# Changing a minibinder against a Serratia OmpR/PhoB-type protein

The starting design is a 64-residue minibinder that rests a helix and several strands against the strands of its target, an OmpR/PhoB-type domain-containing protein from Serratia.

Target sequence: MDRKKLFGFWVEPDLQIDVKHNRIVRLSTDKPSANFSCAIVSLKEVTMAILTYLLKHAGDKYVSRQELLSEVIGKMNYSSSNQFLWQELKELKLKLALLGISEEIIITSRSKGISISRGDIKTLYY

Starting design: MIEIEDGKLVITVPKEQGQRVKDQLKEIWAIDPDSPDVIEEPNEDDPDEVRLVQIGATYEPLNQ

Co-folded model of the target and the binder:
Amino acid sequence: MDRKKLFGFWVEPDLQIDVKHNRIVRLSTDKPSANFSCAIVSLKEVTMAILTYLLKHAGDKYVSRQELLSEVIGKMNYSSSNQFLWQELKELKLKLALLGISEEIIITSRSKGISISRGDIKTLYY
Amino acid sequence: MIEIEDGKLVITVPKEQGQRVKDQLKEIWAIDPDSPDVIEEPNEDDPDEVRLVQIGATYEPLNQ
Repeated sequence: MDRKKLFGFWVEPDLQIDVKHNRIVRLSTDKPSANFSCAIVSLKEVTMAILTYLLKHAGDKYVSRQELLSEVIGKMNYSSSNQFLWQELKELKLKLALLGISEEIIITSRSKGISISRGDIKTLYY
Repeated sequence: MIEIEDGKLVITVPKEQGQRVKDQLKEIWAIDPDSPDVIEEPNEDDPDEVRLVQIGATYEPLNQ
């Protein structure tokens, strides 16, 4: 049976989301020397699932907290509480900061939910 | 420079960095037999640079 397998995402300009191995890889070259550097953080399975759902569905809009609780967290048999979701979003933001990213990628709104601030995303298949 | 070209991730670096970056990318990407790999190509626009191209995977727009 011949089908495409999801490896992850490329989030311009510098992030490779490795869903298969639950990692975020930052790849960069410095200007003008073009020196290459990389950094890697690991995520828990549920944290990666939250991230990939946001990458697929946020676009230029917000995904509600209830949607994340029902479509991601509840389907993975975790506690579907706002406290759990908030803790996982905090963890995700921390991991992104460890990669040296200075702007917020995960945007939270009390009334609207969660969005992604970067809009140029490609899916990687292997 | 890092860009997607024809569905492949391409990292262009000075020639003298080529082997080091290739080795680093293999450590990152080729961690099991199903994972993408990397090849090195000359840069036809600038012979002092090389292109490191991710293979075994294809990037597509999110809503394909």

Binder I2, I4, L9 and Y59 gather around target W10, while binder I11, V21, Q24 and L25 surround target F36. Binder T58 and E60 form backbone hydrogen bonds with target Y125 and T123, pairing one strand with another. In a binder loop, D32 and D34 make salt bridges to target K20.

All structures and binding effects here are computed rather than measured. Each variant changes the working design, the best binder up to that point, and is compared with it.

## A57->V

How does A57->V alter the way the binder recognises the target? Predicted recognition improves.

In the loop just before the pairing strand, alanine touches target L124 and Y126. Valine keeps Y126 and trades L124 for target F7 and Y125, so its branched side chain probably fills the space among these rings better. Elsewhere, binder Q54 gains a hydrogen bond to target Q16, while binder Q17 loses one to the backbone of target F36. V57 enters the working design.

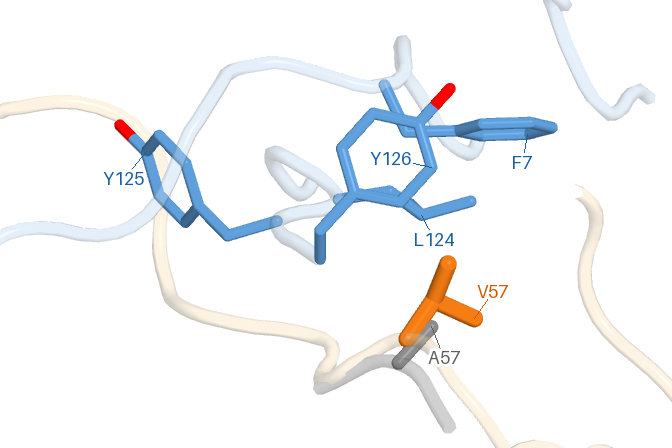
A57->V, with the old side chain in gray, the new one in orange, and target F7, L124, Y125 and Y126 in blue. Dashes in these pictures mark polar contacts in a single prediction; the text counts only contacts that most of the models share.

## I2->V + V21->I + E60->D

How does binding shift, if at all, with I2->V + V21->I + E60->D? It shifts sharply downward in the prediction.

Shortening position 2 in the first strand preserves contact with target W10 and S28 but gives up L27 and T29. Binder I21 still meets target F36, and D60 keeps the strand pairing while adding a salt bridge to target K4. The lost packing is a plausible cause, although the three changes are not separated.

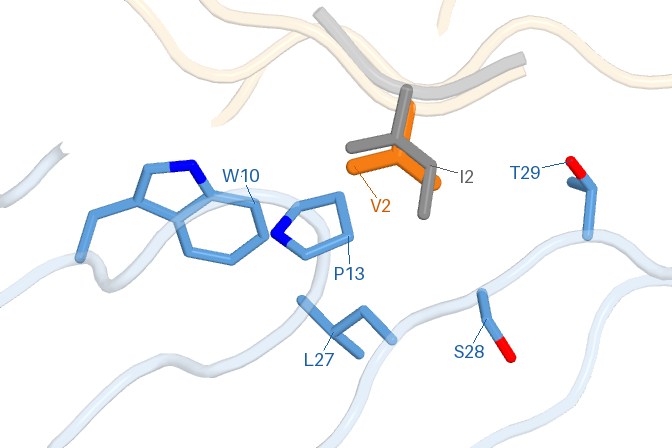
I2->V beside target W10, L27, S28 and T29.

## V21->P + P36->F + E60->Q

Does V21->P + P36->F + E60->Q hurt binding? Yes, it is predicted to.

All three positions keep their target partners, but the salt bridge from binder D34 to target K20 disappears, as does the hydrogen bond from binder Q54 to target Q16. Proline lacks a backbone amide hydrogen and may strain the helix at position 21, though no single change can be blamed.

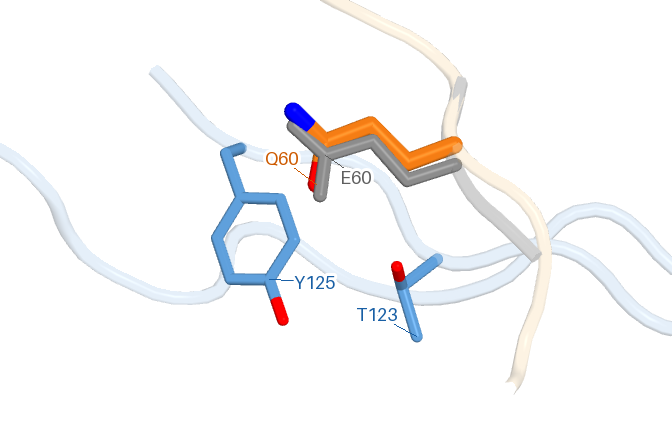
E60->Q beside target T123 and Y125.

## I11->L + Q17->E + L62->V

What does I11->L + Q17->E + L62->V do to binding? It greatly weakens modelled binding.

In the binder's helix, Q17 hydrogen-bonds to target N35, whereas glutamate, whose charged side chain cannot donate a hydrogen bond, finds no lasting partner. Binder L11 still lies against target F36. Near the binder's tail, V62 keeps target I121 but exchanges target F9 for K122. Both the lost bond and the lost aromatic contact may contribute.

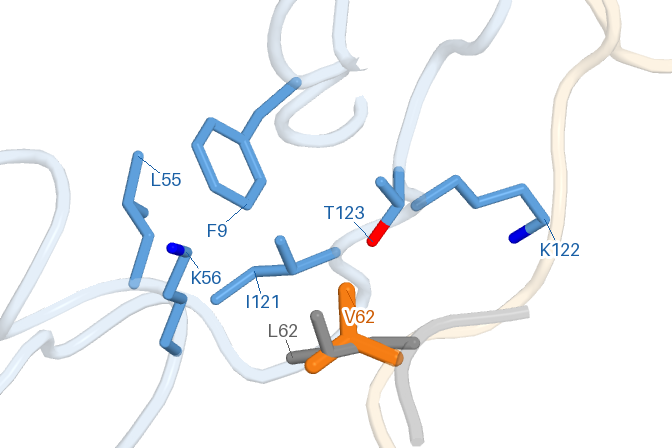
L62->V with target F9, I121 and K122 among its neighbours.

## V57->Y

Does V57->Y improve complementarity at the interface? No, predicted binding worsens.

Tyrosine keeps target F7 and Y126 but touches L124 in place of Y125, and binder Q54 loses its hydrogen bond to target Q16. With valine ahead of both alanine and tyrosine, this loop site appears to suit a hydrophobic side chain of intermediate size.

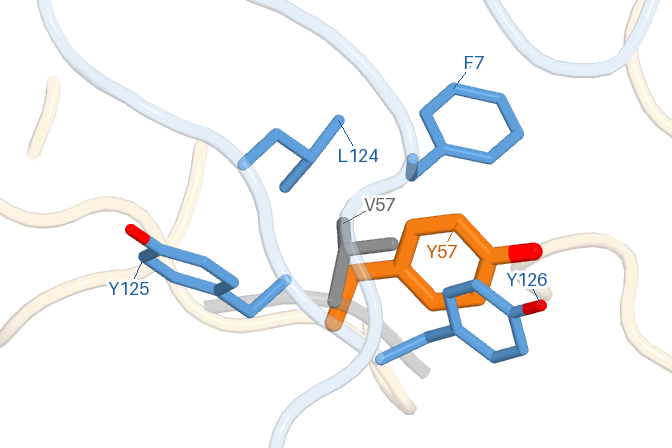
V57->Y among target F7, L124, Y125 and Y126.

## G56->W

Is the G56->W variant predicted to strengthen or weaken binding? It is predicted to weaken it greatly.

This loop glycine only grazes target Y125 and Y126. Tryptophan reaches target F7, L124 and Y126, while binder P36 loses its own contact with F7. The large ring may displace an existing partner, or the loop may need glycine's backbone freedom. More contact at one position need not make a better interface.

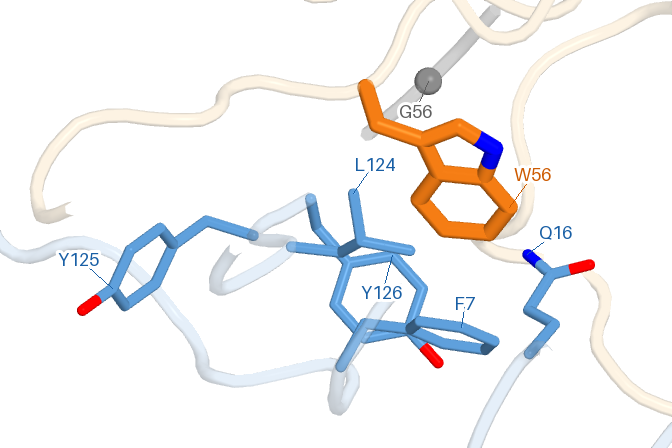
G56->W near target F7, L124, Y125 and Y126, with the old binder laid onto the new pose.

## L9->A

How does L9->A alter recognition of the target? Computed recognition worsens.

From the binder's second strand, leucine leans against target W10, while alanine makes no lasting contact. Binder I2 also slips away from target S28 and T29, suggesting that L9 supports the neighbouring strand as well as covering the tryptophan.

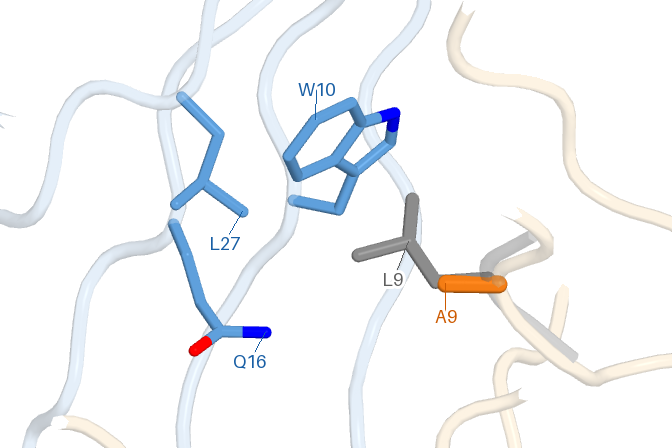
L9->A beside target W10, Q16 and L27.

## M1->A + I4->M + L9->F

Which way does binding shift, if at all, with M1->A + I4->M + L9->F? Predicted binding shifts far downward.

Binder A1 keeps the backbone hydrogen bond to target T29, and M4 still touches target W10 and K122. The new phenylalanine retains target W10 and adds L27. Binder Q54 loses its bond to target Q16, but the contacts hardly explain so large a drop. Crowding around W10 is one possibility.

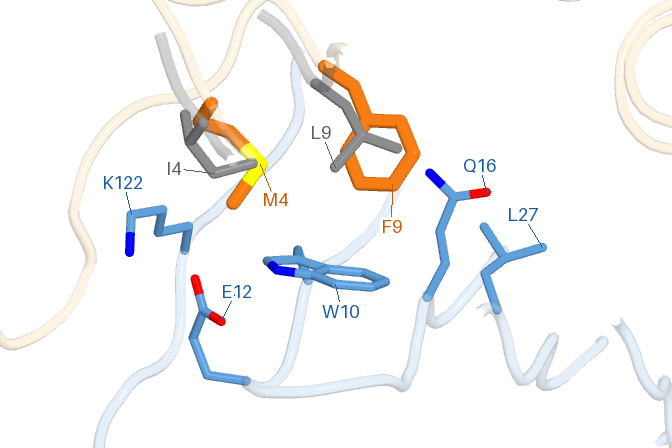
I4->M + L9->F near target W10, L27 and K122.

## D37->T + E40->R + E60->Y

Does D37->T + E40->R + E60->Y hurt binding? No, it is predicted to help.

Binder positions 37 and 40, in the third strand, have no stable target contact before or after. Y60 keeps glutamate's backbone bond to target T123 and its packing against target Y125, so the contacts leave the gain unexplained. An aromatic ring may suit Y125, or removing three acidic groups and adding a basic one may improve the overall electrostatics. All three changes join the working design, with no individual credit.

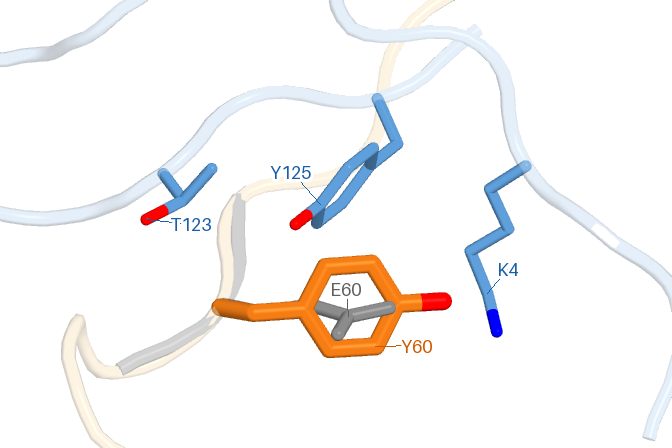
E60->Y beside target K4, T123 and Y125.

## D34->V + V57->Y + L62->G

What does D34->V + V57->Y + L62->G do to binding? It weakens predicted binding severely.

Each of these loop positions loses something. V34 cannot form aspartate's salt bridge to target K20 and only brushes target H21. Y57, already unfavorable alone, gives up target Y125. G62 has no side chain to replace leucine against target F9 and I121. The losses probably accumulate.

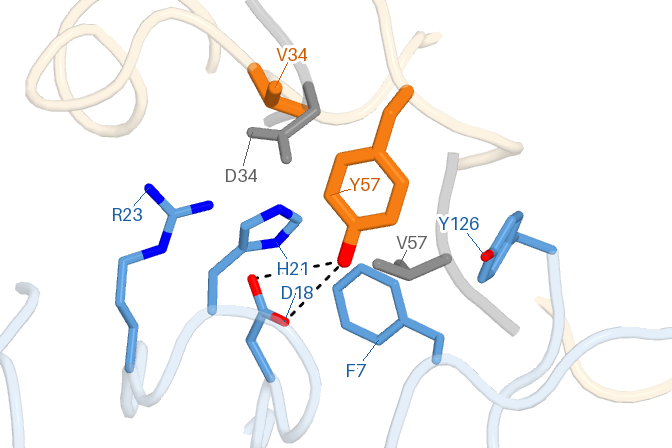
V57->Y + D34->V near target F7, H21 and Y126, with the old binder laid onto the new pose.

## I11->F

Does I11->F make the interface more complementary? No, modelled binding worsens.

On the second strand, phenylalanine keeps isoleucine's contact with target F36 and also reaches target L27. However, binder Q17 loses its hydrogen bond to target N35. The extra bulk may nudge the binder's helix, which shares the same target ring.

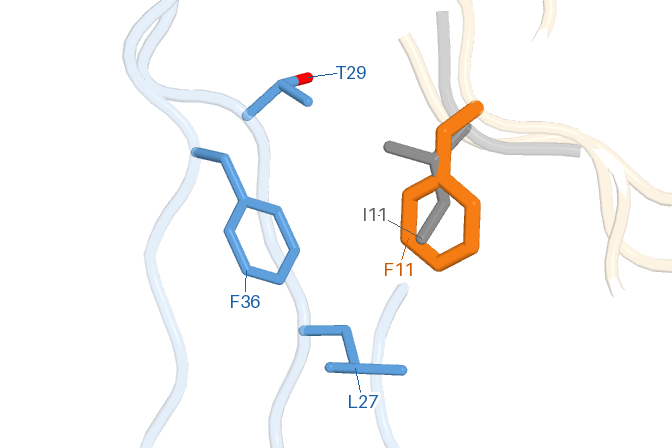
I11->F beside target L27, T29 and F36.

## I4->H + I11->W + W29->H

Is I4->H + I11->W + W29->H expected to strengthen or weaken binding? It is expected to weaken it substantially.

The more polar H4 loses isoleucine's packing against target W10 and only skims target E12 and K122. W11 spans target L27 and F36, as the unfavorable phenylalanine does. H29 keeps a hydrogen bond to target Q16 and adds contact with target F7, but binder Y59 loses its bond to Q16. Any of these disturbances could matter.

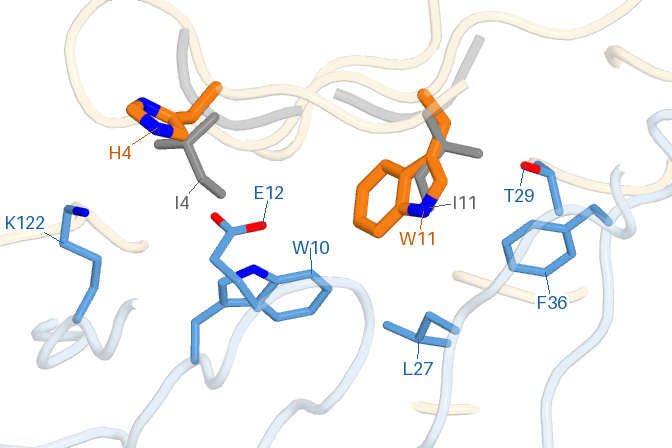
I4->H + I11->W near target W10, E12, L27, F36 and K122.

## L9->V

How does L9->V affect the binder's recognition of the target? Predicted recognition becomes much worse.

Valine still touches target W10, so the contacts do not account for the drop, which exceeds that seen with alanine in the earlier working design. Taken together, the variants at position 9 suggest that leucine's particular reach and shape matter beyond being hydrophobic.

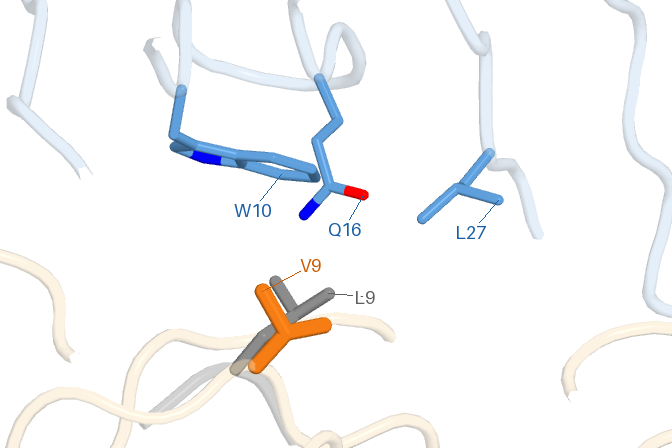
L9->V beside target W10, Q16 and L27.

## I2->M + P14->I + I28->D

Does binding shift with I2->M + P14->I + I28->D, and if so, how? It shifts steeply downward in the prediction.

This variant cannot be placed reliably on the target, so its contacts are unknown. In the working design, I2 covers target W10 and L27 through T29, P14 touches target A34, and I28 in the helix nestles against target V25, C38 and I40. Burying a charged aspartate in that last, hydrophobic patch would probably be costly, though the other changes may share responsibility.

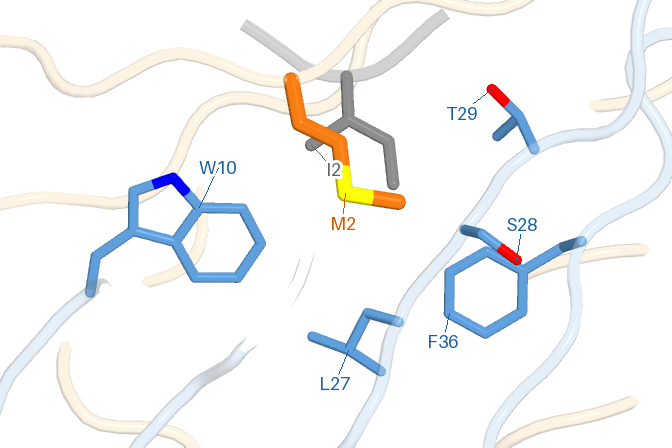
I2->M with target W10, L27, S28 and T29.

## P36->S

Does P36->S hurt binding? Yes, computed binding suffers.

The loop proline rests against target F7, a contact the small, polar serine does not maintain. Nearby, binder D34 loses its salt bridge to target K20. Proline probably both supplies a nonpolar surface and holds the loop in a useful shape.

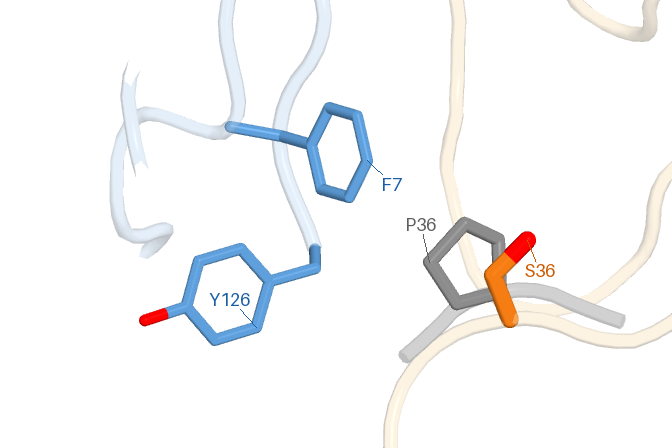
P36->S beside target F7 and Y126.

## Y59->F

What does Y59->F do to binding? It weakens predicted binding by a wide margin.

This change removes only a hydroxyl group from the pairing strand. The ring still lies against target W10 and L124, and even adds target K122, but the hydrogen bond to target Q16 is gone. That bond appears to be important, perhaps because it satisfies a polar group otherwise surrounded by nonpolar packing.

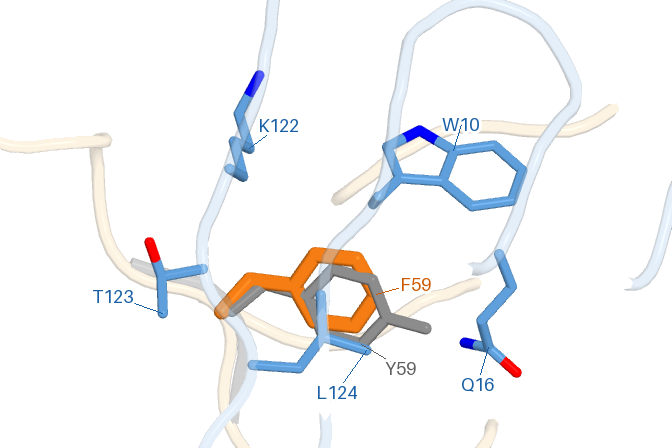
Y59->F among target W10, Q16, K122 and L124.

## E3->R + I55->Q + Y60->E

Does E3->R + I55->Q + Y60->E improve complementarity with the target? No, predicted binding is essentially unchanged.

Binder strand positions 3 and 55 make no lasting target contact in either form. E60 keeps the backbone bond to target T123 and the contact with Y125, and adds a salt bridge to target K4, while binder D34 loses its bridge to target K20. Tyrosine thus seems dispensable at position 60, at least in this combination. The working design stays as it is.

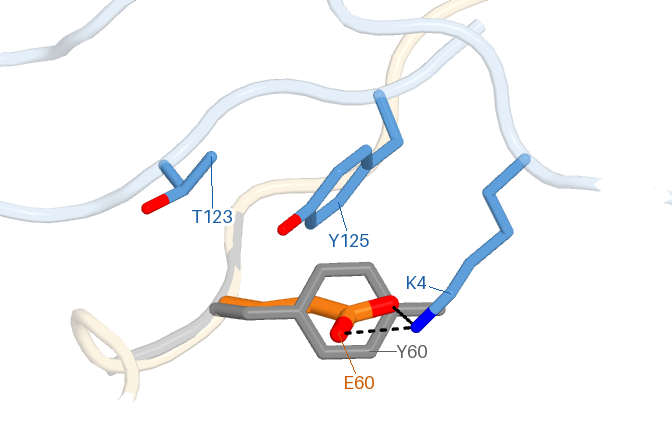
Y60->E beside target K4, T123 and Y125.

## I31->L

Is I31->L predicted to strengthen or weaken binding? Neither; predicted binding stays about the same.

Both isomers lie against target H21 and R23, suggesting that this loop site is fairly indifferent to where the side chain branches. The working design keeps I31.

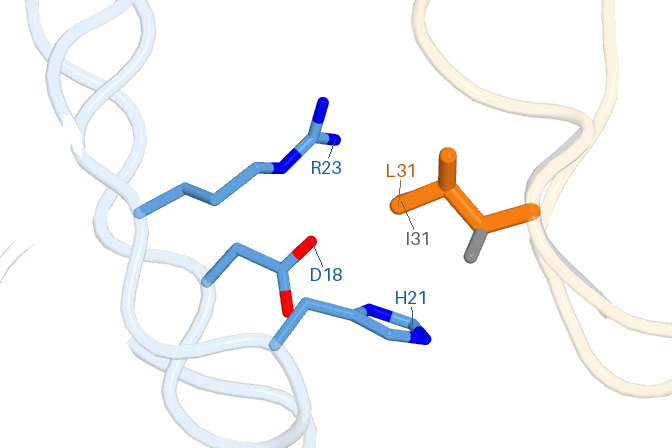
I31->L beside target D18, H21 and R23.

## Q24->L + W29->F + Y60->E

How does Q24->L + W29->F + Y60->E alter recognition? Modelled recognition worsens.

In the helix, L24 makes fuller contact than glutamine with target F36 and C38. F29 touches target Q16 and L27 but cannot donate tryptophan's hydrogen bond to Q16. E60 gains a salt bridge to target K4, while binder D32 loses one to target K20 and binder I31 moves from target H21 and R23 to F7 and Y126. The polar losses may outweigh the added packing.

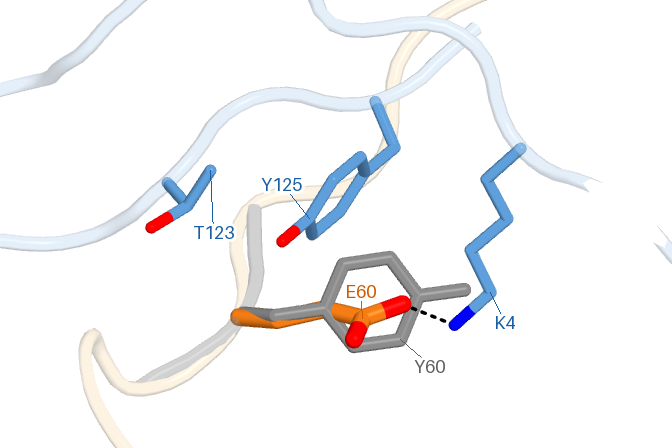
Y60->E with target K4, T123 and Y125.

## The resulting design

The best design overall carries A57->V + D37->T + E40->R + E60->Y. It is predicted to bind far better than the starting design, and its interface is modelled with confidence.

Final sequence: MIEIEDGKLVITVPKEQGQRVKDQLKEIWAIDPDSPTVIREPNEDDPDEVRLVQIGVTYYPLNQ

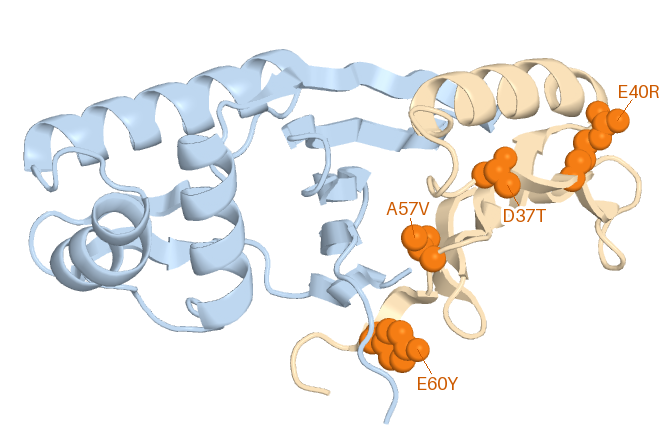
The whole final complex, with the target in pale blue, the binder in pale orange and the side chains that differ from the start as orange spheres.

## What this target wants from a binder

The predictions favor closely fitted aliphatic side chains around the target's aromatic rings: binder I2, I4 and L9 at target W10, binder I11 at target F36, and binder V57 among target F7, Y125 and Y126. Single changes support the choices at 9, 11 and 57, along with proline at 36 and glycine at 56. The case for I2, I4, I28 and L62 rests on their contacts and on combined changes.

They also favor keeping specific polar partners, most clearly the hydroxyl of binder Y59 for target Q16. Less direct evidence supports binder W29 at the same glutamine, Q17 at target N35, and acidic D32 and D34 at target K20. Binder positions 58 and 60 pair with the target through the backbone, and that bond at 60 survives every side chain tried.

The predictions argue against aromatic bulk at binder positions 11, 56 and 57, shortening L9, and removing the Y59 hydroxyl. More tentatively, they discourage placing a charge against the hydrophobic patch of target V25, C38 and I40.